# Mutations of a minibinder against V-type ATP synthase subunit F

A binder to a small, soluble protein has to displace water from its surface, covering nonpolar groups without leaving charges or backbone polar groups buried and unpaired. Here that problem was posed by bacterial V-type ATP synthase subunit F, and the binder was an 87-residue helical protein. All structures and binding effects below were predicted by computation, not observed in experiments.

Target: MVEKIAVIGDKDSVLAFRSVGVEVFDATTASEAKALVRKLSQEQYAVVIIAENLAEQIPDVLEKVKTQSFPAIVPIPTTAESSGFGMKGIKNNVEKAIGIDIIFNKEDKQ

Starting binder: DKKIKLSDLEDLLEYLDEFEKRYEELTKQVKDKEKRESLKRIFKMLIELSKAYVAFAVKNGIDIDEFKSFIQNFYKAVVKLAKKMNQ

Folding the sequences together gives this model.
């Protein structure tokens, strides 16, 4: 039965999604993204969400997966840089994404 | 400006609620009970992922049009799945 959802992207872009029950896979290079897409396309995923910057780098693999009934490939836009420097401050956001009310308390109404 | 702010939260949640209604309509069109229940589970996961993305979008100032495009891509994926499940 095809019921699982996977998210592929750099750690800063994808860790927030772990709390919702989707499977999260860290990839920062085209080579890592290709390997994951090939592996996951042979497993029981209904949807594979992939960071847009990675998707743009692996069109050949994505076109091959499109010939299959599953998974559906969905690019996700992010603002995170692919460099490593912007990612350190986001490690704590996994817990803050879980606690959405913390974010709202910090951002006063504008 | 097009960047999402905390003040946009209610509008974004209302936008997601509209898609929840669309997903419910779509599941009613799937005749096979087992396939319909599978689609409902996928739908629940996509809605929860969309809510988590709201928090990300507020924090990172995602462009509102990019946010809506992403949600539409989820809907398109679900439509494709439902069509395949009816075949």
């Amino acid at each position: 039965m095809v019921e699982k959802i996977a998210v592929i992207g750099d750690k800063d872009s994808v860790l927030a999604f772990r709390s919702v029950g989707v499977e999260v896979f860290d990839a920062t290079t085209a080579s890592e993204a290709k390997a994951l897409v090939r592996k996951l396309s042979q497993e029981q995923y209904a949807v594979v969400i992939i960071a847009e910057n990675l998707a743009e780098q692996i069109p050949d693999v994505l076109e091959k997966v499109k010939t299959q009934s599953f998974p559906a490939i969905v690019p996700i836009p992010t603002t995170a840089e692919s460099s490593g420097f912007g990612m350190k401050g986001i490690k704590n956001n996994v817990e803050k994404a879980i606690g959405i009310d913390i974010i709202f308390n910090k951002e006063d109404k504008q | 400006d097009k960047k999402i702010k905390l003040s946009d939260l209610e509008d974004l949640l209302e936008y997601l609620d509209e898609f929840e209604k669309r997903y419910e309509e779509l599941t009613k069109q799937v005749k096979d009970k087992e396939k319909r229940e599978s689609l409902k589970r996928i739908f629940k996961m996509l809605i929860e992922l969309s809510k988590a993305y709201v928090a990300f979008a507020v924090k990172n100032g995602i462009d509102i049009d990019e946010f809506k495009s992403f949600i539409q891509n989820f809907y398109k994926a679900v439509v494709k799945l439902a069509k395949k499940m009816n075949q």

Each mutant was made from the working design, the best so far, and compared with it. Mutations always refer to the binder.

(1) The starting binder had no reliable pose, so its residues had no assignable contacts. Ser38Asp, Arg41Tyr and Ala52Arg, all in helix 2, together ranked lower. The pose remained uncertain and offered no explanation.

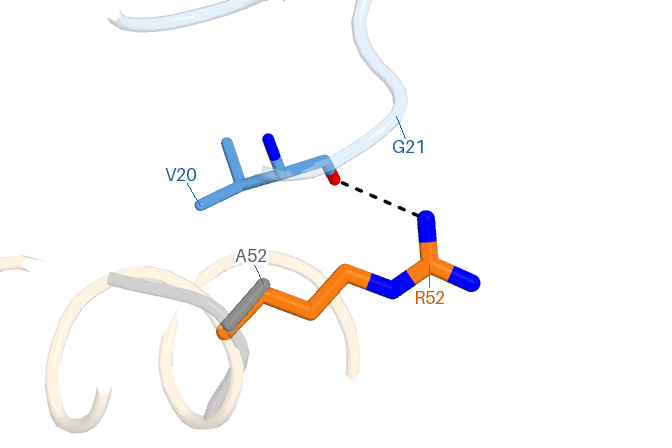
Ala52Arg near target Val20 and Gly21, with the old side chain gray, the new one orange and target residues blue. Here and below, any dashes link polar atoms that lie close in one sampled model; the text goes by what most predictions agree on, which may be fewer bonds.

(2) Arg41Trp in helix 2 was paired with Ala77His in helix 3. The calculation disfavored the pair, and the added rings brought no dependable binding mode.

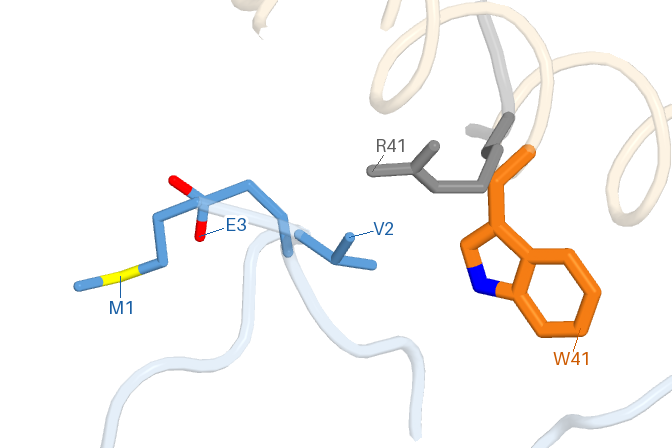
Arg41Trp with target Met1, Val2 and Glu3.

(3) Lys5Tyr and Leu6Ala altered the start of the chain, and Tyr53Val altered helix 2. Predicted affinity decreased, again without a pose clear enough to interpret.

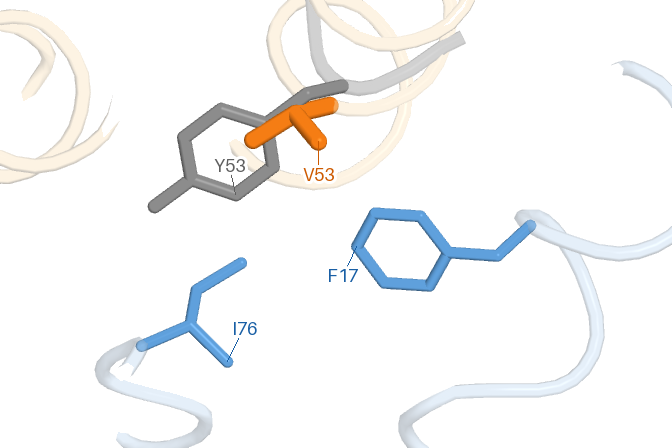
Tyr53Val with target Phe17 and Ile76.

(4) Ile62Ala shortened a loop side chain, while Glu66Phe removed a charge from helix 3. This was computed to be unfavorable, and the binder's placement stayed unresolved.

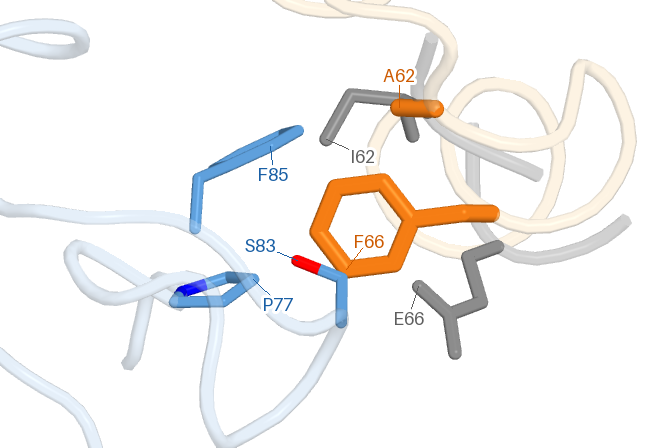
Glu66Phe and Ile62Ala near target Pro77, Ser83 and Phe85.

(5) Met45Lys and Leu49Val in helix 2 were combined with Asn73Ser in helix 3. Predicted affinity increased greatly, and this became the working design, now with a credible pose. Lys45 lay against target Ile5 and Val22, Val49 against target Phe17 and Val22, and Ser73 grazed target Val74. Lysine's hydrocarbon stem and the compact valine may have let helix 2 settle on this nonpolar patch, although no mutation was tested alone.

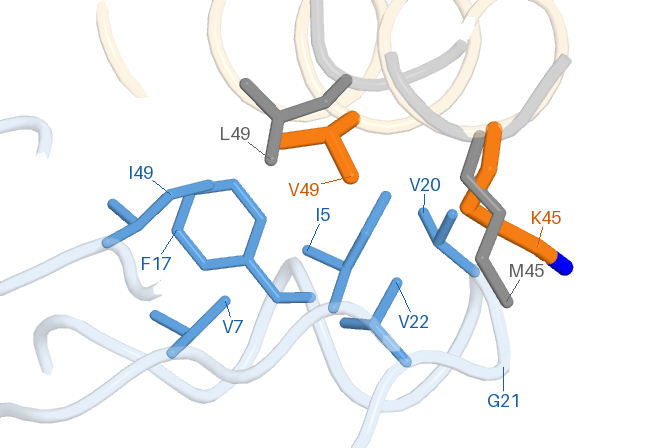
Leu49Val and Met45Lys with target Ile5, Phe17 and Val22.

(6) Ser38Ile replaced a serine that touched target Met1 and hydrogen-bonded to target Glu3; Ala77Lys replaced an alanine at the margin of target Ala72 and Val74. The mutant ranked lower. In a shifted pose, Lys77 bonded to the backbone of target Ile73, but Ile38 retained only the Met1 contact. Losing the serine hydroxyl may have contributed.

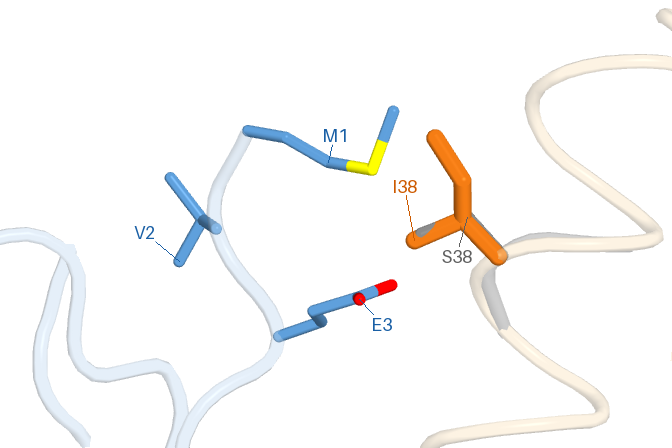
Ser38Ile with target Met1, Val2 and Glu3.

(7) Phe56Leu changed a helix 2 residue that rested on target Ser13 and Thr78. It was expected to help and was carried forward. Leu56 kept the Thr78 contact, and binder Asn60 gained a hydrogen bond to that residue's backbone. The smaller side chain probably allowed a closer approach to the target loop.

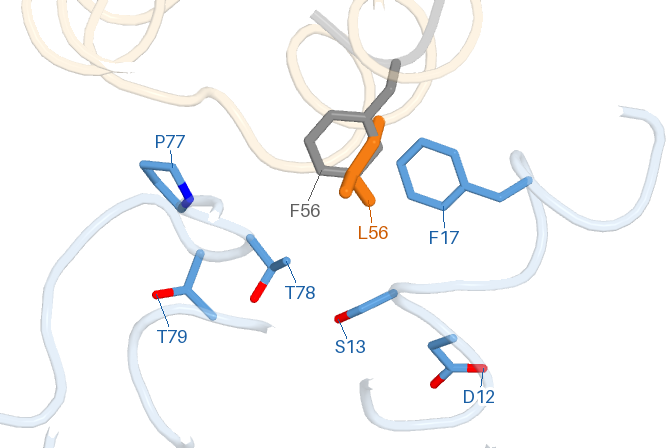
Phe56Leu with target Ser13, Phe17 and Thr78.

(8) Ala52Arg, now alone, replaced a methyl group lying against target Ala16 and Phe17. Predicted affinity decreased, even though Arg52 touched target Phe17 and Val20 and hydrogen-bonded to target Ser19. A long, charged side chain may have been too costly to fit into this largely nonpolar spot.

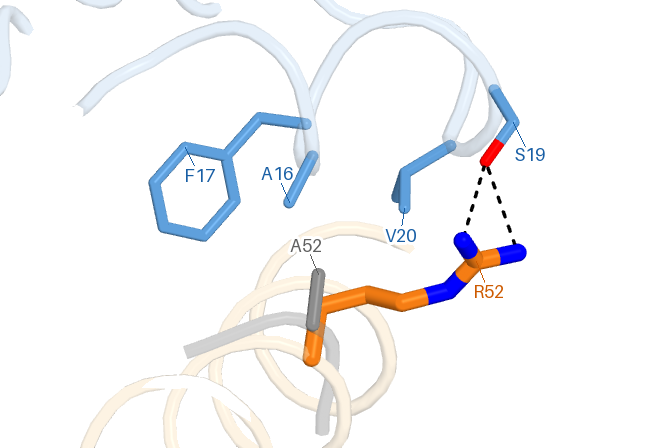
Ala52Arg with target Ala16, Phe17, Ser19 and Val20.

(9) Tyr53Asp removed a ring that contacted target Phe17, Ile76 and Pro77 and hydrogen-bonded to the Pro77 backbone. Ile62Leu accompanied it, at a residue lying on target Thr78 and Thr79. The pair was computed to be highly unfavorable, and the binder no longer had a reliable pose. Both mutations affected the hold on the same target loop, which plausibly explained the loss.

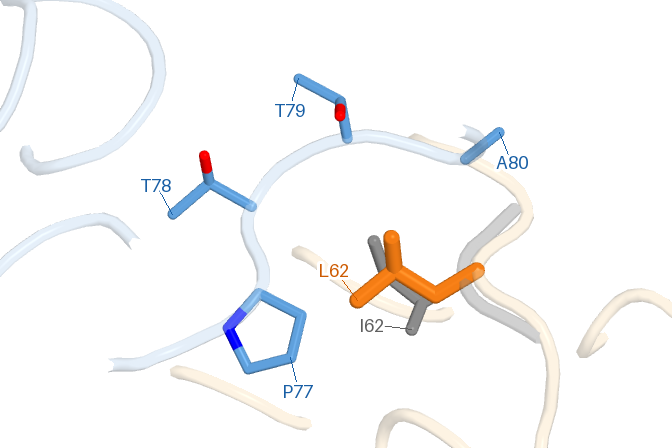
Ile62Leu, overlaid on the earlier pose, with target Pro77 through Ala80.

(10) Lys3Arg changed a residue that only brushed target Ala80, and Phe74Val shrank a helix 3 residue packed against target Ile49 and Val74. The mutant ranked much higher and became the working design. Arg3 made no lasting contact, and the new valine made little. Binder Lys45 and Leu46 gained packing on target Val22 and Val47, respectively, while binder Ala52 and Phe70 lost some contacts. Removing the ring may have let helix 2 seat better, but the contacts did not clearly explain so large a gain.

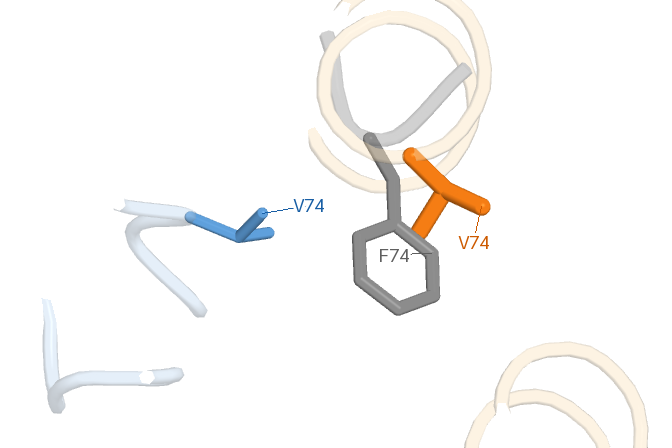
Phe74Val beside target Val74.

(11) Asp65Ser, Glu66Asp and Lys84Gly all fell in helix 3. Asp65 had no stable contact, Glu66 touched target Pro77 near the like-charged target Glu52, and Lys84 lay on target Ser69. The calculation favored the set, which was retained. Asp66 kept the same neighbors, and Gly84 scarcely reached Ser69. As the pose shifted, binder Lys80 gained a hydrogen bond to the backbone of target Gln68 and packing on target Ser69 and Ala72, a possible source of the benefit.

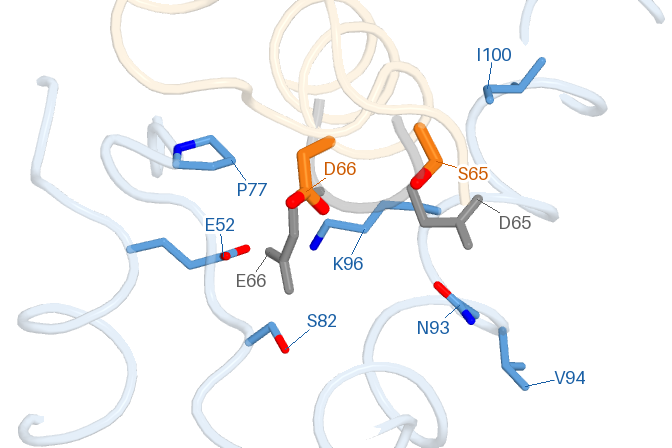
Glu66Asp and Asp65Ser with target residues including Glu52 and Pro77.

(12) Ile62Gln made the contact with target Thr78 and Thr79 polar. Lys80Glu reversed the charge of a residue hydrogen-bonded to the backbone of target Lys66 and Gln68. Predicted affinity fell sharply. Gln62 kept its packing and bonded to the target Pro77 backbone, but Glu80 disengaged, the pose moved, and binder Leu56 and Asn60 lost target Thr78. Glutamate cannot donate hydrogen bonds to backbone carbonyls as lysine can, which may account for part of the drop.

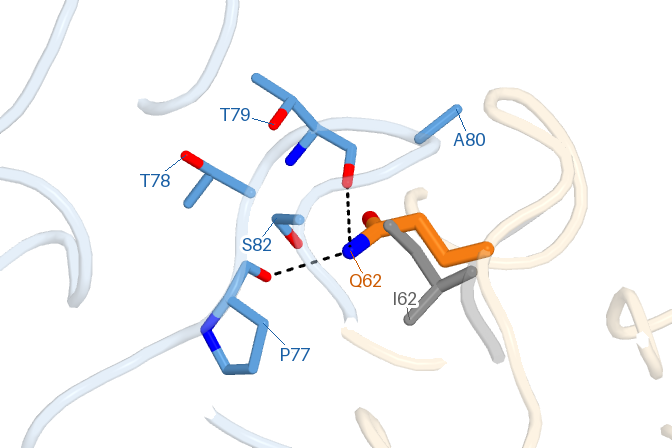
Ile62Gln with target Pro77, Thr78 and Thr79.

(13) Tyr53Asp was tested alone, removing the ring from target Phe17, Ile76 and Pro77. It was expected to hurt severely. Asp53 still touched Phe17 and Ile76 but lost the Pro77 packing and hydrogen bond, and in the altered pose binder Leu56 and Asn60 left target Thr78. The tyrosine apparently both covered nonpolar surface and secured the loop, and a short carboxylate could replace neither function.

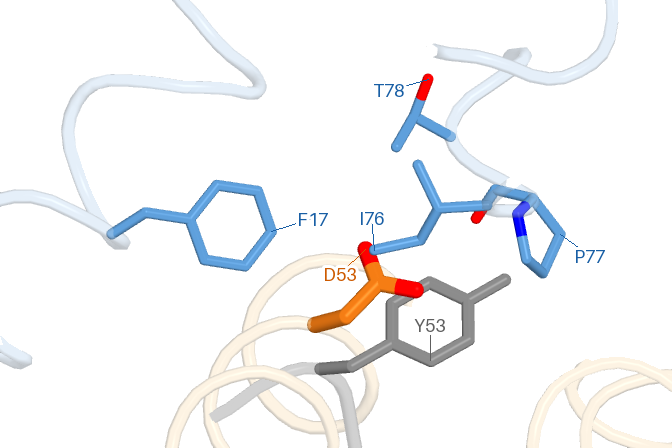
Tyr53Asp with target Phe17, Ile76, Pro77 and Thr78.

(14) Tyr53Asp was next joined by Glu48Asp, at the fringe of target Val20, and Met85Phe, at a residue resting on target Phe70. This mutant ranked far lower. Asp48 packed on Val20 and Phe85 on Phe70, but the pose shifted and Asp53 again lacked the bond to target Pro77. Loss of the tyrosine was probably sufficient to explain the result.

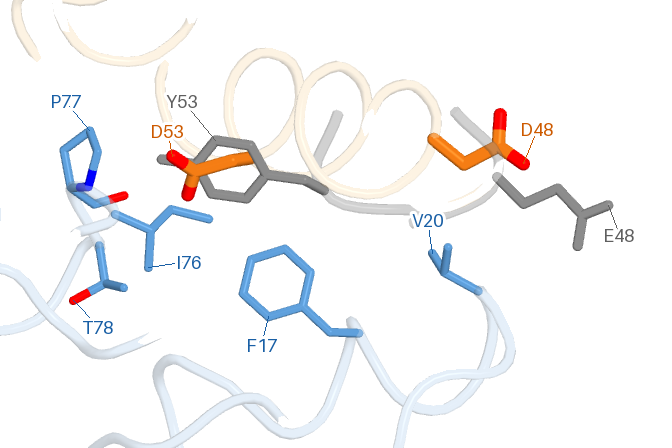
Tyr53Asp and Glu48Asp with target Phe17, Val20, Ile76 and Pro77.

(15) Arg41Tyr replaced the salt-bridge partner of target Glu3, Ser69Trp enlarged a residue with no steady contact, and Lys80Val replaced the lysine bonded to the target backbone. The calculation strongly disfavored them. In the resulting pose, Tyr41 hardly reached Glu3, Trp69 lay on target Pro75 and Pro77, and Val80 met target Ile100. The new nonpolar contacts seemingly could not compensate for the lost polar anchors.

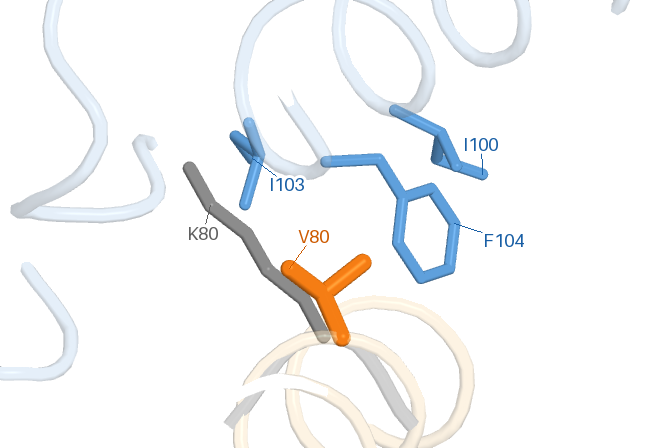
Lys80Val with target Ile100, Ile103 and Phe104.

(16) Val49Arg and Ala52Ile enlarged two residues packed on target Phe17, and Asp63Pro changed a loop residue with no regular partner. The combination was computed to be unfavorable. Both larger side chains touched more of the target, and Pro63 met target Ala80, but binder Lys45 lost its packing on target Ile5 and Val22 and its hydrogen bond to the target Val20 backbone. Arg49, now on Ile5 and Val22, may have crowded it out.

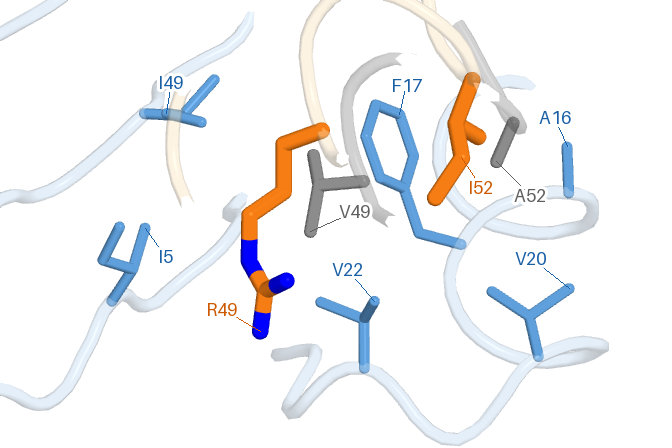
Val49Arg and Ala52Ile with target Ile5, Phe17, Val20 and Val22.

(17) Gln72Ala trimmed a helix 3 residue that only skimmed target Ile100 and Ile103. Predicted affinity was essentially unchanged, and the working design stayed. Ala72 made no stable contact, suggesting that the glutamine had contributed little.

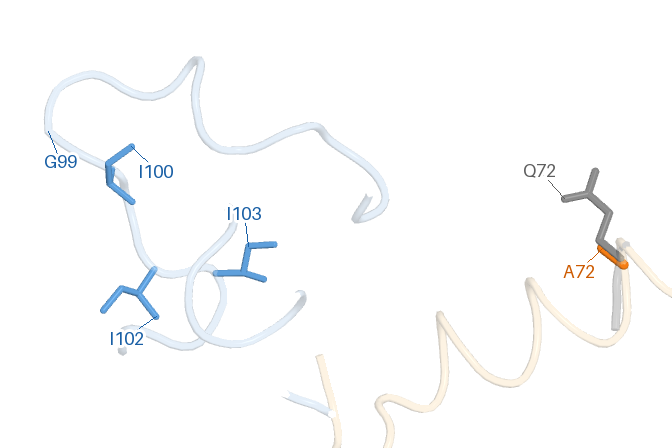
Gln72Ala with target Ile100 and Ile103.

(18) Asp66Ala removed the carboxylate that touched target Pro77 close to target Glu52. The mutant ranked about level and was not adopted. Ala66 packed on target Pro77 and Ser83, and a few contacts formed elsewhere. Any repulsion from Glu52 was presumably weak, or its relief was offset.

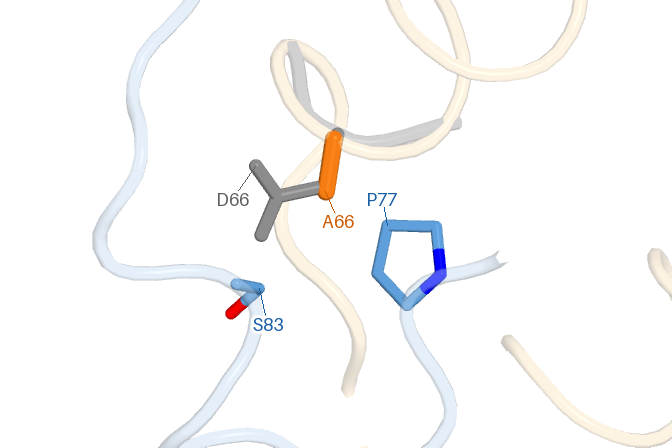
Asp66Ala with target Pro77 and Ser83.

The best design overall was mutant 11, which ranked far above the start and had a confidently predicted interface. It carried Lys3Arg, Met45Lys, Leu49Val, Phe56Leu, Asp65Ser, Glu66Asp, Asn73Ser, Phe74Val and Lys84Gly.

Final binder: DKRIKLSDLEDLLEYLDEFEKRYEELTKQVKDKEKRESLKRIFKKLIEVSKAYVALAVKNGIDISDFKSFIQSVYKAVVKLAKGMNQ

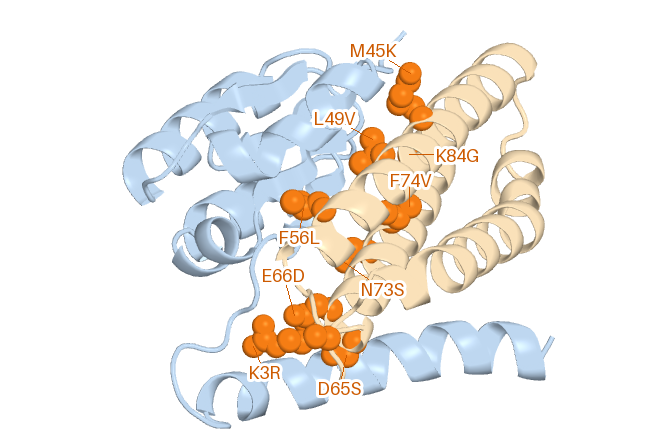
The final complex, with the target pale blue, the binder pale orange and side chains that differ from the start as orange spheres.

The predictions favored a binder whose helix 2 covered the target's nonpolar patch at Ile5, Phe17 and Val22 with modest side chains: binder Val49, Ala52 and Leu56, alongside Leu46 and the stem of Lys45. Binder Tyr53 had the clearest individual support, supplying a ring for target Phe17 and Ile76 and a hydrogen bond to the target Pro77 backbone. Binder Asn60 and Ile62 extended the hold along that loop.

At the edges, the favored designs paired binder Ser38 and Arg41 with target Glu3, and binder Lys80 with the backbone of target Lys66 and Gln68, although these were only varied in combinations. On helix 3, binder Phe70, Leu81 and Met85 added nonpolar packing, a small residue at binder position 74 accompanied a large predicted gain, and positions 66 and 72 tolerated alanine. The calculations argued against aspartate at binder position 53, extra bulk at 49, 52 or 56, and giving up the polar anchors for additional nonpolar contact.